# Recognition of an S1 motif protein by an antibody Fv

The target was an S1 motif domain-containing protein from Actinomycetes, and the sequence studied may represent a single domain of it.

Target sequence: MSENSSWPQFVAAHAEGGVLDGVVARVLPFGAFVEVAPGIHGLLVTGAAEVPEAGTRLPVRIERIDVERRRFSLVKA

Starting Fv: VH: QVQLQESGPGLVKPSQTLSLTCSFSGFSITSEGDIEGWIRQPSGKGLEWLAHIFHGIVEFYNPSLKSRLTISKDTSKNQVSLKITSVTAADTAVYFCAHMSLGPPLKSYWGQGTLVTVSS VL: DIQMTQSTSSLSASVGDRVTITCRASQSISSYLNWYQQKPGKAVKLLIYYASNLDSGVPSRFSGSGSGTDYTLTISSLQQEDFATYFCQQYYSPQSTFGQGTKLEIK

A model of the two together, with the target as the first chain:
């Protein structure tokens, strides 16, 4: 993964889909924030019993993206 | 001091769309991972969860009301909104907004509630 | 959808009594359960989160326990100010649900 330090570059490279390599950064009740590029996190929604541990590496895909607000959701690939 | 304040029309006619707004003060709802939601309570009855918005982009709805509900978050105004379409008398209730912090202090906050009556 | 059942809708007790309020889930919710207190005409107050953690500022006479499908809220020595309705809420599912409530009346 390139060192994409800006949101517009990330969107240009990845918002059309495809599998991203993610690392769980923070665990939440229904999911996790997953880092998919340096400083760029998406929300993985799972279910409380399926939440991965912090530091877990997993393939993900963008489910929905709000380019203006710089927020996106993820699913496991 | 953290405060949540519901704002709504008070009275809505059947078949119209009910619009509610929750304004937050004492903290910003721009934090990642926060959950905002709406709950209602018909007179003399229990609490019914309506919707959550998670991270400002993932919405969860009560399945029995899903087709009628829309939740949205405007972080620039520090507000969360709910719309309920095609209202009937069964939608008469006190409506509460709530916020759950998923980091410290790990606390939920509720508004005082606003009564909405659906009547012709 | 996960149903939450509070089998007792109303409970009467005296000041000083030990009171137990129960909540049953239609499937295992792995302790993803909160307890709330609501006094008439007042806002909802969080008491217990994640089944057993006491929220800040809540008196130590309140405690929560349980696992799987069965959860309890206990008031070890009932006080006059504990007259209220108590609700459980599951958040195991992102589609959250509440129990119907248990009204606690002080004799």
């Amino acid at each position: 993964m390139s060192e994409n330090s800006s949101w517009p570059q990330f969107v240009a490279a990845h918002a059309e889909g495809g599998v991203l390599d993610g690392v769980v950064a923070r665990v939440l009740p229904f999911g996790a924030f997953v880092e998919v590029a340096p400083g760029i996190h998406g929300l993985l929604v799972t279910g409380a019993a399926e939440v991965p541990e912090a530091g877990t590496r997993l393939p993900v895909r963008i489910e929905r993206i709000d380019v203006e607000r710089r927020r996106f959701s993820l699913v496991k690939a | 001091q953290v405060q949540l304040q519901e704002s709504g029309p008070g009275l809505v006619k059947p078949s119209q769309t009910l619009s509610l707004t929750c304004s937050f003060s004492g903290f910003s709802i721009t934090s990642e991972g926060d959950i905002e939601g709406w709950i209602r309570q018909p007179s003399g009855k229990g609490l019914e969860w309506l919707a959550h918005i998670f991270h400002g982009i993932v919405e969860f709805y009560n399945p029995s009301l899903k087709s009628r509900l829309t939740i949205s978050k405007d972080t620039s105004k520090n507000q969360v909104s709910l719309k309920i379409t095609s209202v009937t008398a069964a939608d008469t209730a006190v409506y509460f907004c709530a916020h759950m912090s998923l980091g410290p202090p790990l606390k939920s906050y509720w508004g005082q509630g606003t009564l909405v009556t659906v009547s012709s | 959808d996960i149903q939450m059942t509070q089998s007792t809708s109303s409970l009467s007790a005296s000041v000083g009594d030990r009171v137990t309020i129960t909540c049953r889930a239609s499937q295992s919710i792995s302790s993803y359960l909160n307890w709330y207190q609501q006094k008439p005409g007042k806002a909802v107050k969080l008491l217990i989160y994640y089944a057993s953690n006491l929220d800040s500022g809540v008196p130590s006479r309140f405690s929560g326990s349980g696992s799987g499908t069965d959860y309890t809220l206990t008031i070890s020595s009932l006080q006059q100010e504990d007259f209220a309705t108590y609700f459980c809420q599951q958040y195991y599912s992102p589609q959250s649900t509440f129990g119907q409530g248990t009204k606690l009346e002080i004799k």

The site lay mainly on β-strands and adjoining loops. It combined the nonpolar residues L28, P29, F30, F33, L43 and V45 with H41 and the arginines R26, R64, R69 and R71. The starting Fv met it chiefly through the VH loops and CDR-L3.

All structures and effects described here were predicted, and none rests on measurement. Binder residues carry the prefix VH or VL and are numbered sequentially along each chain, while unprefixed residues belong to the target. Each candidate was made from, and compared with, the best design so far, called the template.

## VH T30D

The predicted affinity of the VH T30D candidate was higher than that of the starting Fv. In CDR-H1, threonine had only grazed R71, whereas aspartate formed a salt bridge and a backbone hydrogen bond with it. Pairing a carboxylate with the positive guanidinium group probably accounted for the gain, and the candidate became the template.

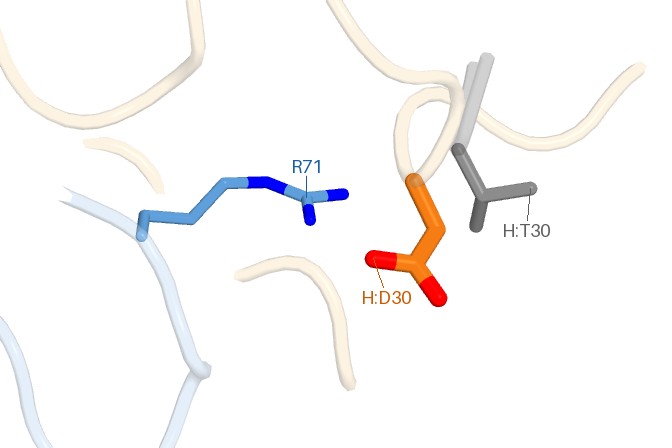
VH T30D beside target R71, with the old side chain in gray, the new one in orange and the target residue in blue. Dashes in these pictures mark polar contacts in a single prediction; the discussion ignores those that don't recur across predictions.

## VH H55N + VH G103L

With VH H55N + VH G103L, the modelled interaction was reinforced. The CDR-H2 histidine had rested against F33, L43 and R71, and the smaller asparagine kept only the packing with F33. In CDR-H3, leucine reached R26 where glycine had made no lasting contact. VH E32 also gained a hydrogen bond to H41. Either substitution could have been responsible, and both were carried forward.

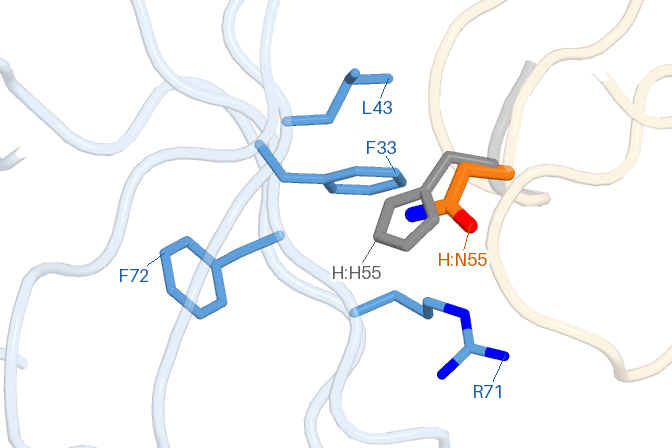
VH H55N with target F33, L43, R71 and F72.

## VH L102W + VL Y92W

This candidate was predicted to bind the target less well than the template. The CDR-H3 tryptophan retained leucine's contacts with P29 and F30 and spread to L28 and L43. The CDR-L3 tryptophan lay against A48 and A49 but lacked tyrosine's hydrogen bond to the A48 backbone. Meanwhile VH F54 lost L28 and L43, suggesting that the bulky CDR-H3 ring competed for surface already occupied. Neither substitution was kept.

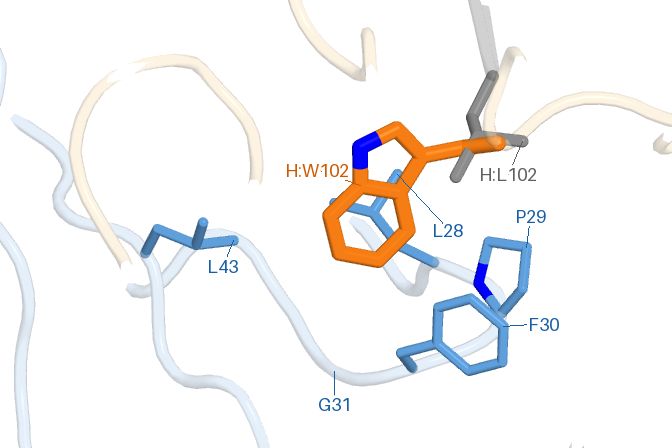
VH L102W with target L28, P29, F30 and L43.

## VH F54H + VH V58I

Together, VH F54H + VH V58I appeared to harm predicted binding severely. In the template's CDR-H2, phenylalanine had covered L28, F30 and L43, and valine had met L43 and V45. The candidate could not be placed reliably on the target, so its contacts were unknown. A polar imidazole may have suited this nonpolar patch poorly, although crowding by isoleucine could not be excluded. The template was retained.

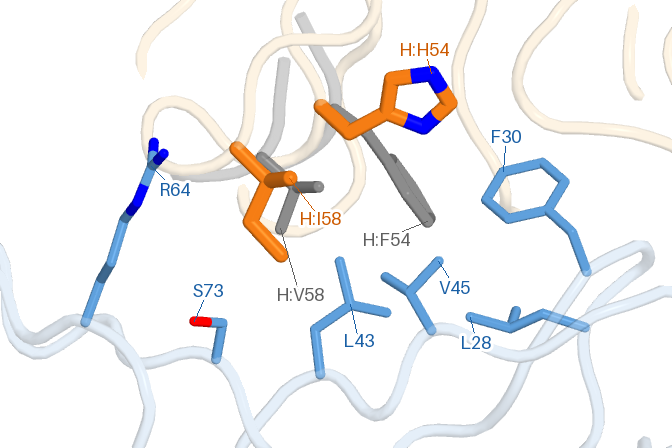
VH F54H + VH V58I with target L28, F30, L43 and V45.

## VH F54M + VL S93L

Computed binding after VH F54M + VL S93L was on par with that of the template. Methionine preserved the contacts with F30 and L43 but not L28, so a flexible hydrophobic chain seemed able to do much of the ring's work. The CDR-L3 leucine, like the serine before it, only skimmed F30, and it also brushed G47. The pair was not adopted.

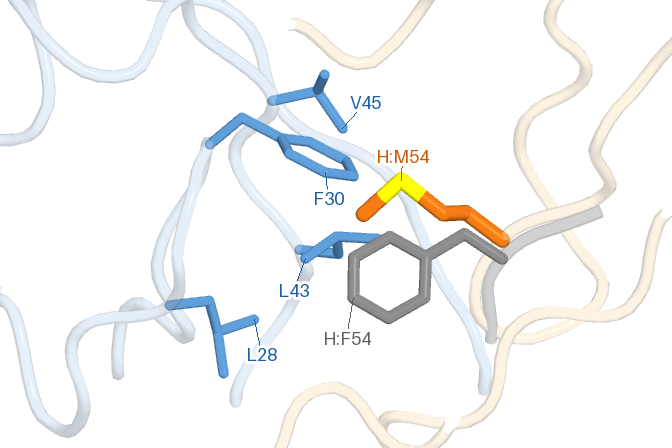
VH F54M with target L28, F30, L43 and V45.

## VH L103E + VL P94L

The expected affinity of this candidate was about the same as the template's. Glutamate replaced leucine's packing against R26 with a salt bridge, perhaps an even trade, since arginine offers both an aliphatic stem and a charged tip. In CDR-L3, leucine kept proline's contact with F30 and added V45. With no net benefit, the template stood.

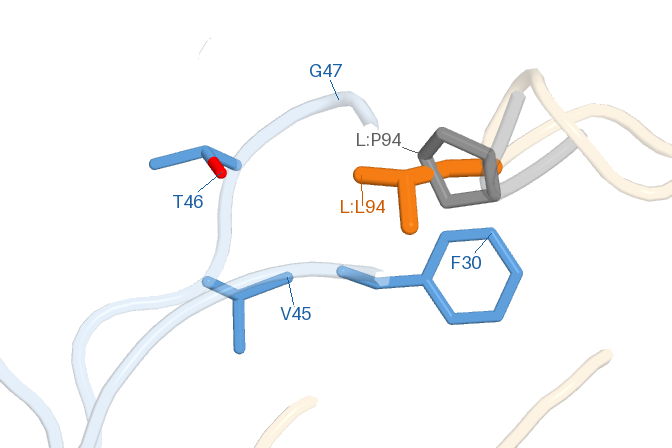
VL P94L with target F30, V45, T46 and G47, the old binder being superimposed on the new pose.

## VH S31G + VH G33A

Owing to VH S31G + VH G33A, the predicted interaction was strengthened. VH residue 31 remained at the fringe of R71, but the new alanine settled against F33, which glycine had scarcely reached. VH N55 shifted from F33 to L43, and VH L103 gained L28. The added methyl group plausibly filled a small gap, though glycine may also have helped CDR-H1 adjust. Both substitutions entered the template.

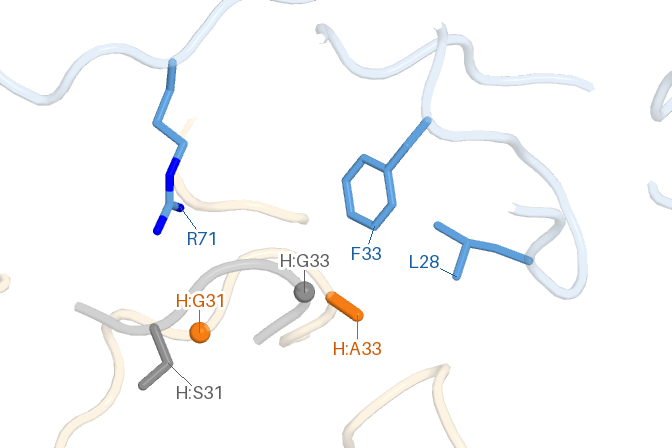
VH S31G + VH G33A with target L28, F33 and R71.

## VH D30E + VH A33L + VH P104E

In the model, this candidate bound the target more weakly. VH E30 kept the backbone hydrogen bond with R71, and VH L33 still met F33. In CDR-H3, VH E104 lost proline's faint contact with R26, and neighbouring VH L103 came away from R26 and L28. The larger side chain beside F33 may have displaced that loop, or removing proline may have loosened it. The candidate was set aside.

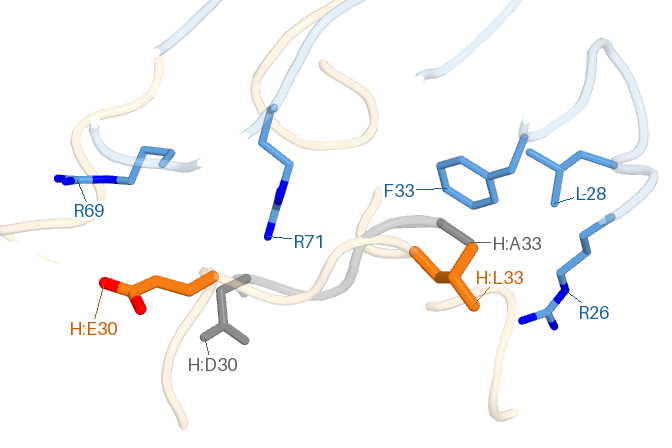
VH D30E + VH A33L with target R26, L28, F33, R69 and R71.

## VH L103G + VL S96W

The pair VH L103G + VL S96W seemed neutral for predicted binding. Returning to glycine removed the packing against R26 and L28, leaving only a light touch on L28. Neither serine nor tryptophan at VL position 96 engaged the target steadily. The leucine's contacts therefore appeared dispensable, unless tryptophan compensated indirectly. The template was unchanged.

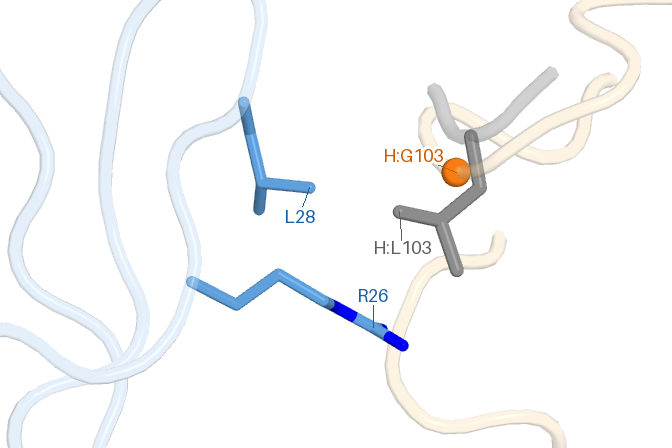
VH L103G with target R26 and L28.

## VH G31Q + VH N55Y + VH F60W

After these substitutions, modelled binding roughly matched the template's. Glutamine, like glycine, hardly met R71. Tyrosine kept asparagine's contacts and added packing with F33, R71 and F72, while tryptophan reached F30 as well as V45. However, VH A33 lost F33 and VH I57 lost its packing with R64. The larger rings may have given up as much as they gained, and none of the substitutions was kept.

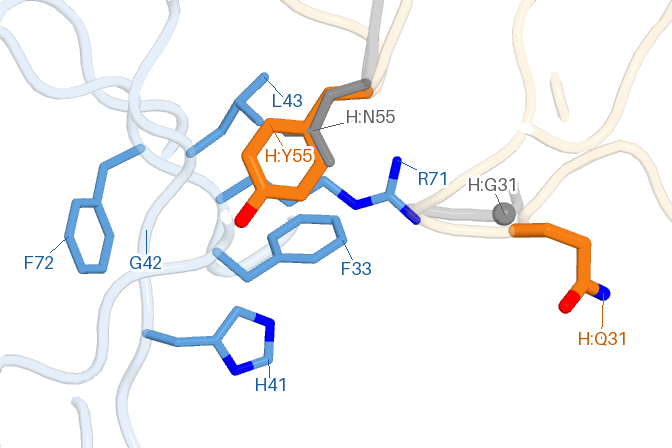
VH G31Q + VH N55Y with target F33, H41, L43, R71 and F72.

## VH E32D + VH F60H + VL S93K

This candidate's computed affinity was lower than the template's. The shorter acid at VH position 32 stayed against F33 and formed a salt bridge with R71, but lost the hydrogen bond to H41. Histidine only grazed V45, on which phenylalanine had rested, and VL residue 93 remained marginal to F30. Lost reach toward H41 and poorer cover of V45 were both plausible causes. The template was retained.

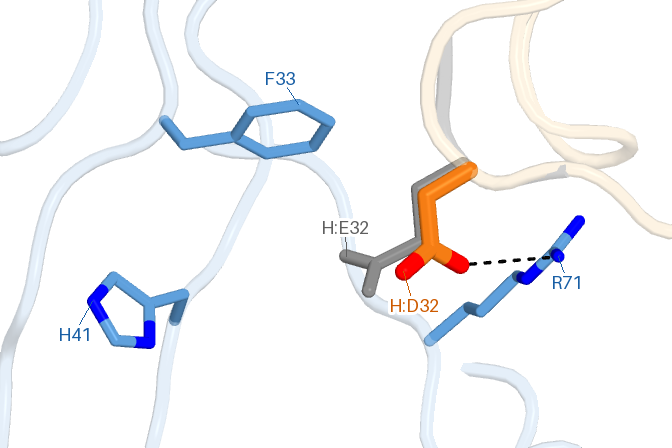
VH E32D with target F33, H41 and R71.

## VH F54A + VH I57V + VH L103D

With this combination, the predicted interaction was undermined. Alanine kept only a trace of contact with L43 on the patch that phenylalanine had covered. Valine preserved the backbone hydrogen bond with R64 but exchanged packing against R64 and I65 for S73. Aspartate formed a salt bridge with R26 in place of leucine's contacts with R26 and L28. The combined loss of nonpolar surface probably outweighed the new ion pair, and the candidate was dropped.

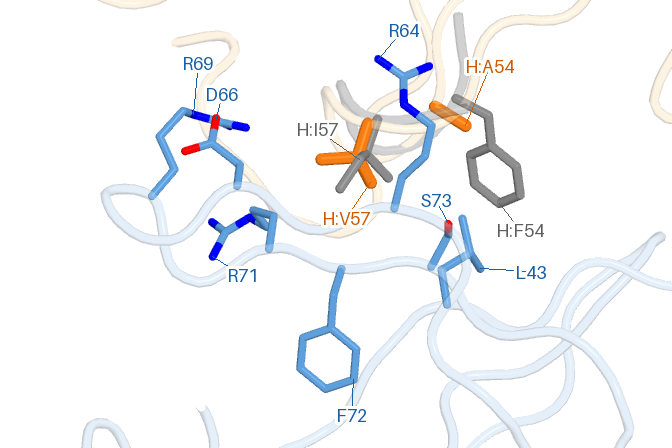
VH F54A + VH I57V with target L43, R64, R71, F72 and S73.

## VH E32R + VH I35L + VH L103R

This candidate was expected to bind less well than the template. VH R32 lost glutamate's contacts with F33 and H41 and brought a positive charge close to R71. VH R103 only brushed R26, where leucine had lain against R26 and L28, although VH L35 met F30 more fully than isoleucine had. Repulsion from the arginine-rich site was a likely contributor. None of the substitutions was carried forward.

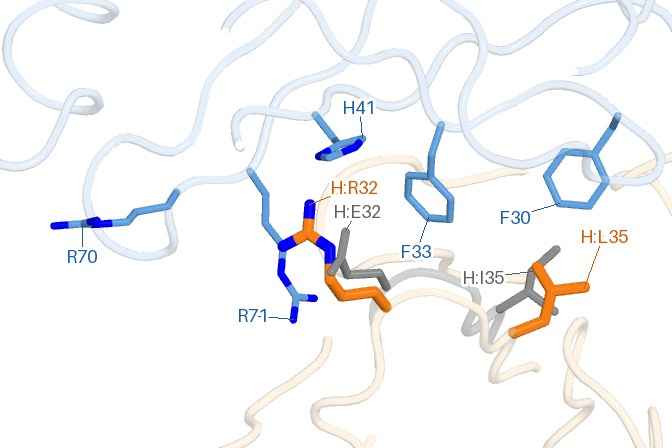
VH E32R + VH I35L with target F30, F33, H41 and R71.

## VL D55Y

On its own, VL D55Y appeared to make little difference to computed binding. This CDR-L2 position had no persistent target contact as either aspartate or tyrosine, which probably explained its tolerance. Elsewhere VH I57 gained S73 and VH A33 lost F33. The template stood.

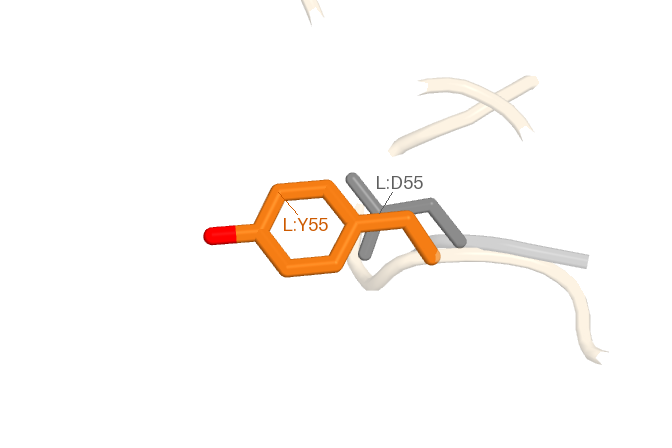
VL D55Y, with no target residue near enough to be drawn.

## VH N55Q + VH F60K

Predicted binding after VH N55Q + VH F60K was worse than the template's. Glutamine stayed against L43 but lost asparagine's backbone hydrogen bond with R71, and lysine scarcely reached V45, the phenylalanine's former partner. VH F54 also lost L28 and L43, suggesting a wider disturbance of CDR-H2. Either the longer amide or the charge beside nonpolar V45 could have caused it, and neither was kept.

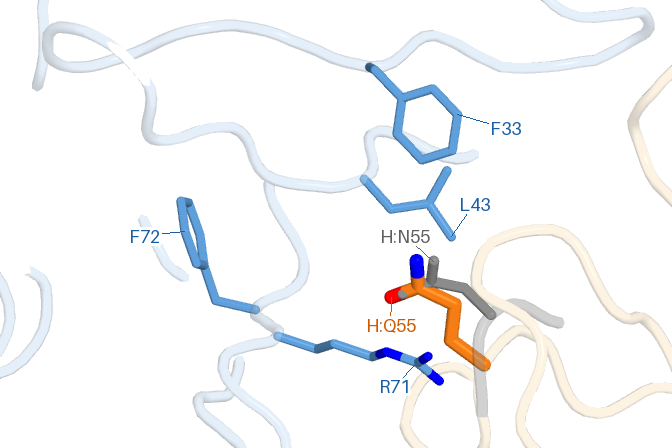
VH N55Q with target F33, L43, R71 and F72.

## VL S96W

The modelled affinity of the VL S96W candidate was about equal to the template's. Neither side chain at this CDR-L3 position made lasting contact with the target. It thus seemed less likely that tryptophan had masked a cost of VH L103G in the earlier pair. The template remained as it was.

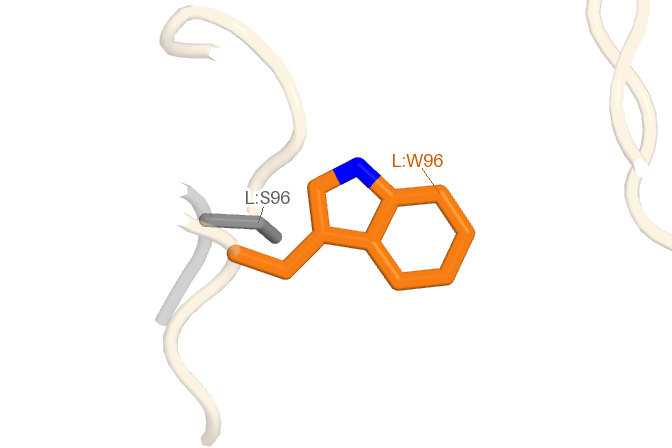
VL S96W, with no target residue close enough to be shown.

## VH F54M + VH N55D + VL Y92V

These substitutions left the predicted strength of the interaction essentially undisturbed. Methionine again held F30 and L43 without L28. Aspartate stayed on L43, formed a salt bridge with R71 and made its backbone hydrogen bond with R69 instead of R71. Valine retained A48 but lacked tyrosine's hydrogen bond to the A49 backbone. Better charge pairing may have offset the lost contacts, and the candidate was not adopted.

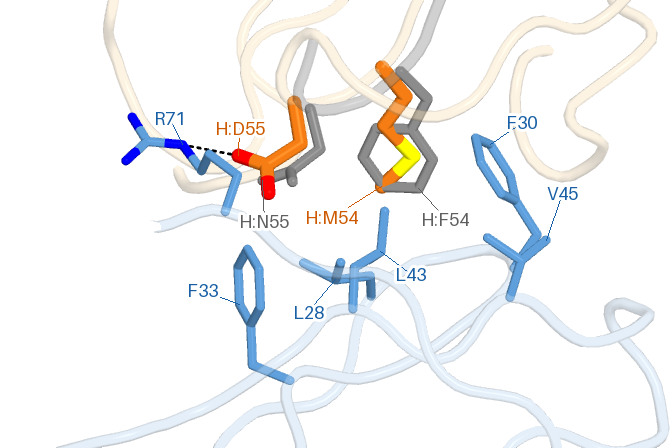
VH F54M + VH N55D with target L28, F30, L43 and R71.

## VL D55Y + VL Y92I + VL S96W

This candidate was predicted to bind the target better than the template. Isoleucine stayed against A48 without tyrosine's hydrogen bond to the A49 backbone, VL Y55 and VL W96 made no sustained contact, and VH I57 gained S73. These contacts did not readily explain the improvement. Since VL D55Y and VL S96W had each been neutral alone, VL Y92I or a joint effect was the likely source. All three were carried forward.

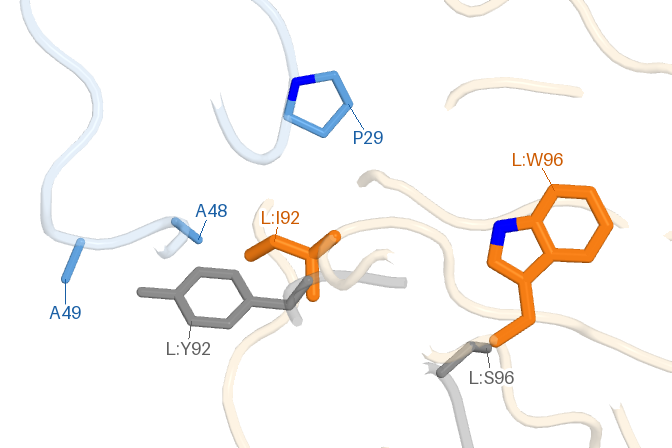
VL Y92I + VL S96W with target P29, A48 and A49.

## The resulting Fv

That last candidate was the best overall, with predicted binding far better than that of the starting Fv. It carried VH T30D + VH S31G + VH G33A + VH H55N + VH G103L + VL D55Y + VL Y92I + VL S96W, and its interface was modelled with confidence.

Final Fv: VH: QVQLQESGPGLVKPSQTLSLTCSFSGFSIDGEADIEGWIRQPSGKGLEWLAHIFNGIVEFYNPSLKSRLTISKDTSKNQVSLKITSVTAADTAVYFCAHMSLLPPLKSYWGQGTLVTVSS VL: DIQMTQSTSSLSASVGDRVTITCRASQSISSYLNWYQQKPGKAVKLLIYYASNLYSGVPSRFSGSGSGTDYTLTISSLQQEDFATYFCQQYISPQWTFGQGTKLEIK

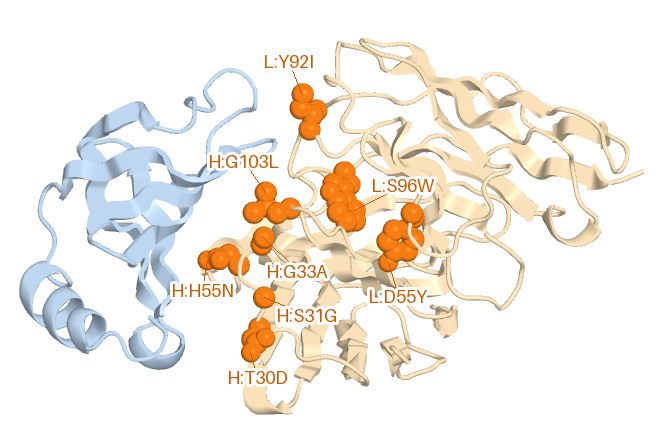
The whole final complex, with the target in pale blue, the binder in pale orange and the side chains that differ from the start as orange spheres.

## What the target asked of a binder

The predictions favored hydrophobic cover of the nonpolar patch, chiefly from CDR-H2: VH F54 over L28, F30 and L43, and VH V58 and VH F60 over V45. Methionine at VH position 54 and tryptophan at VH position 60 appeared tolerable. Alongside them, VH I57 lay against R64, I65 and R71 to S73, and the small VH A33 fitted against F33. VH L102, VH L103 and VL I92 extended the nonpolar contact, although VH L103 seemed replaceable.

Around this patch, they favored acidic and polar partners. VH D30 beside R71 was the only gain isolated by a single substitution, and its backbone hydrogen bond persisted in the final model although its salt bridge did not. VH E32 reached H41, VH N55 bonded with R71, and VH E59, never varied, paired with R64.

The features to avoid were inferred from combined substitutions and were therefore less certain. The predictions disfavored candidates with a small or polar residue at VH position 54, histidine or lysine at VH position 60, a shorter acid at VH position 32, or arginines facing the target's own. Added bulk brought no predicted benefit where neighbouring residues lost their contacts in exchange.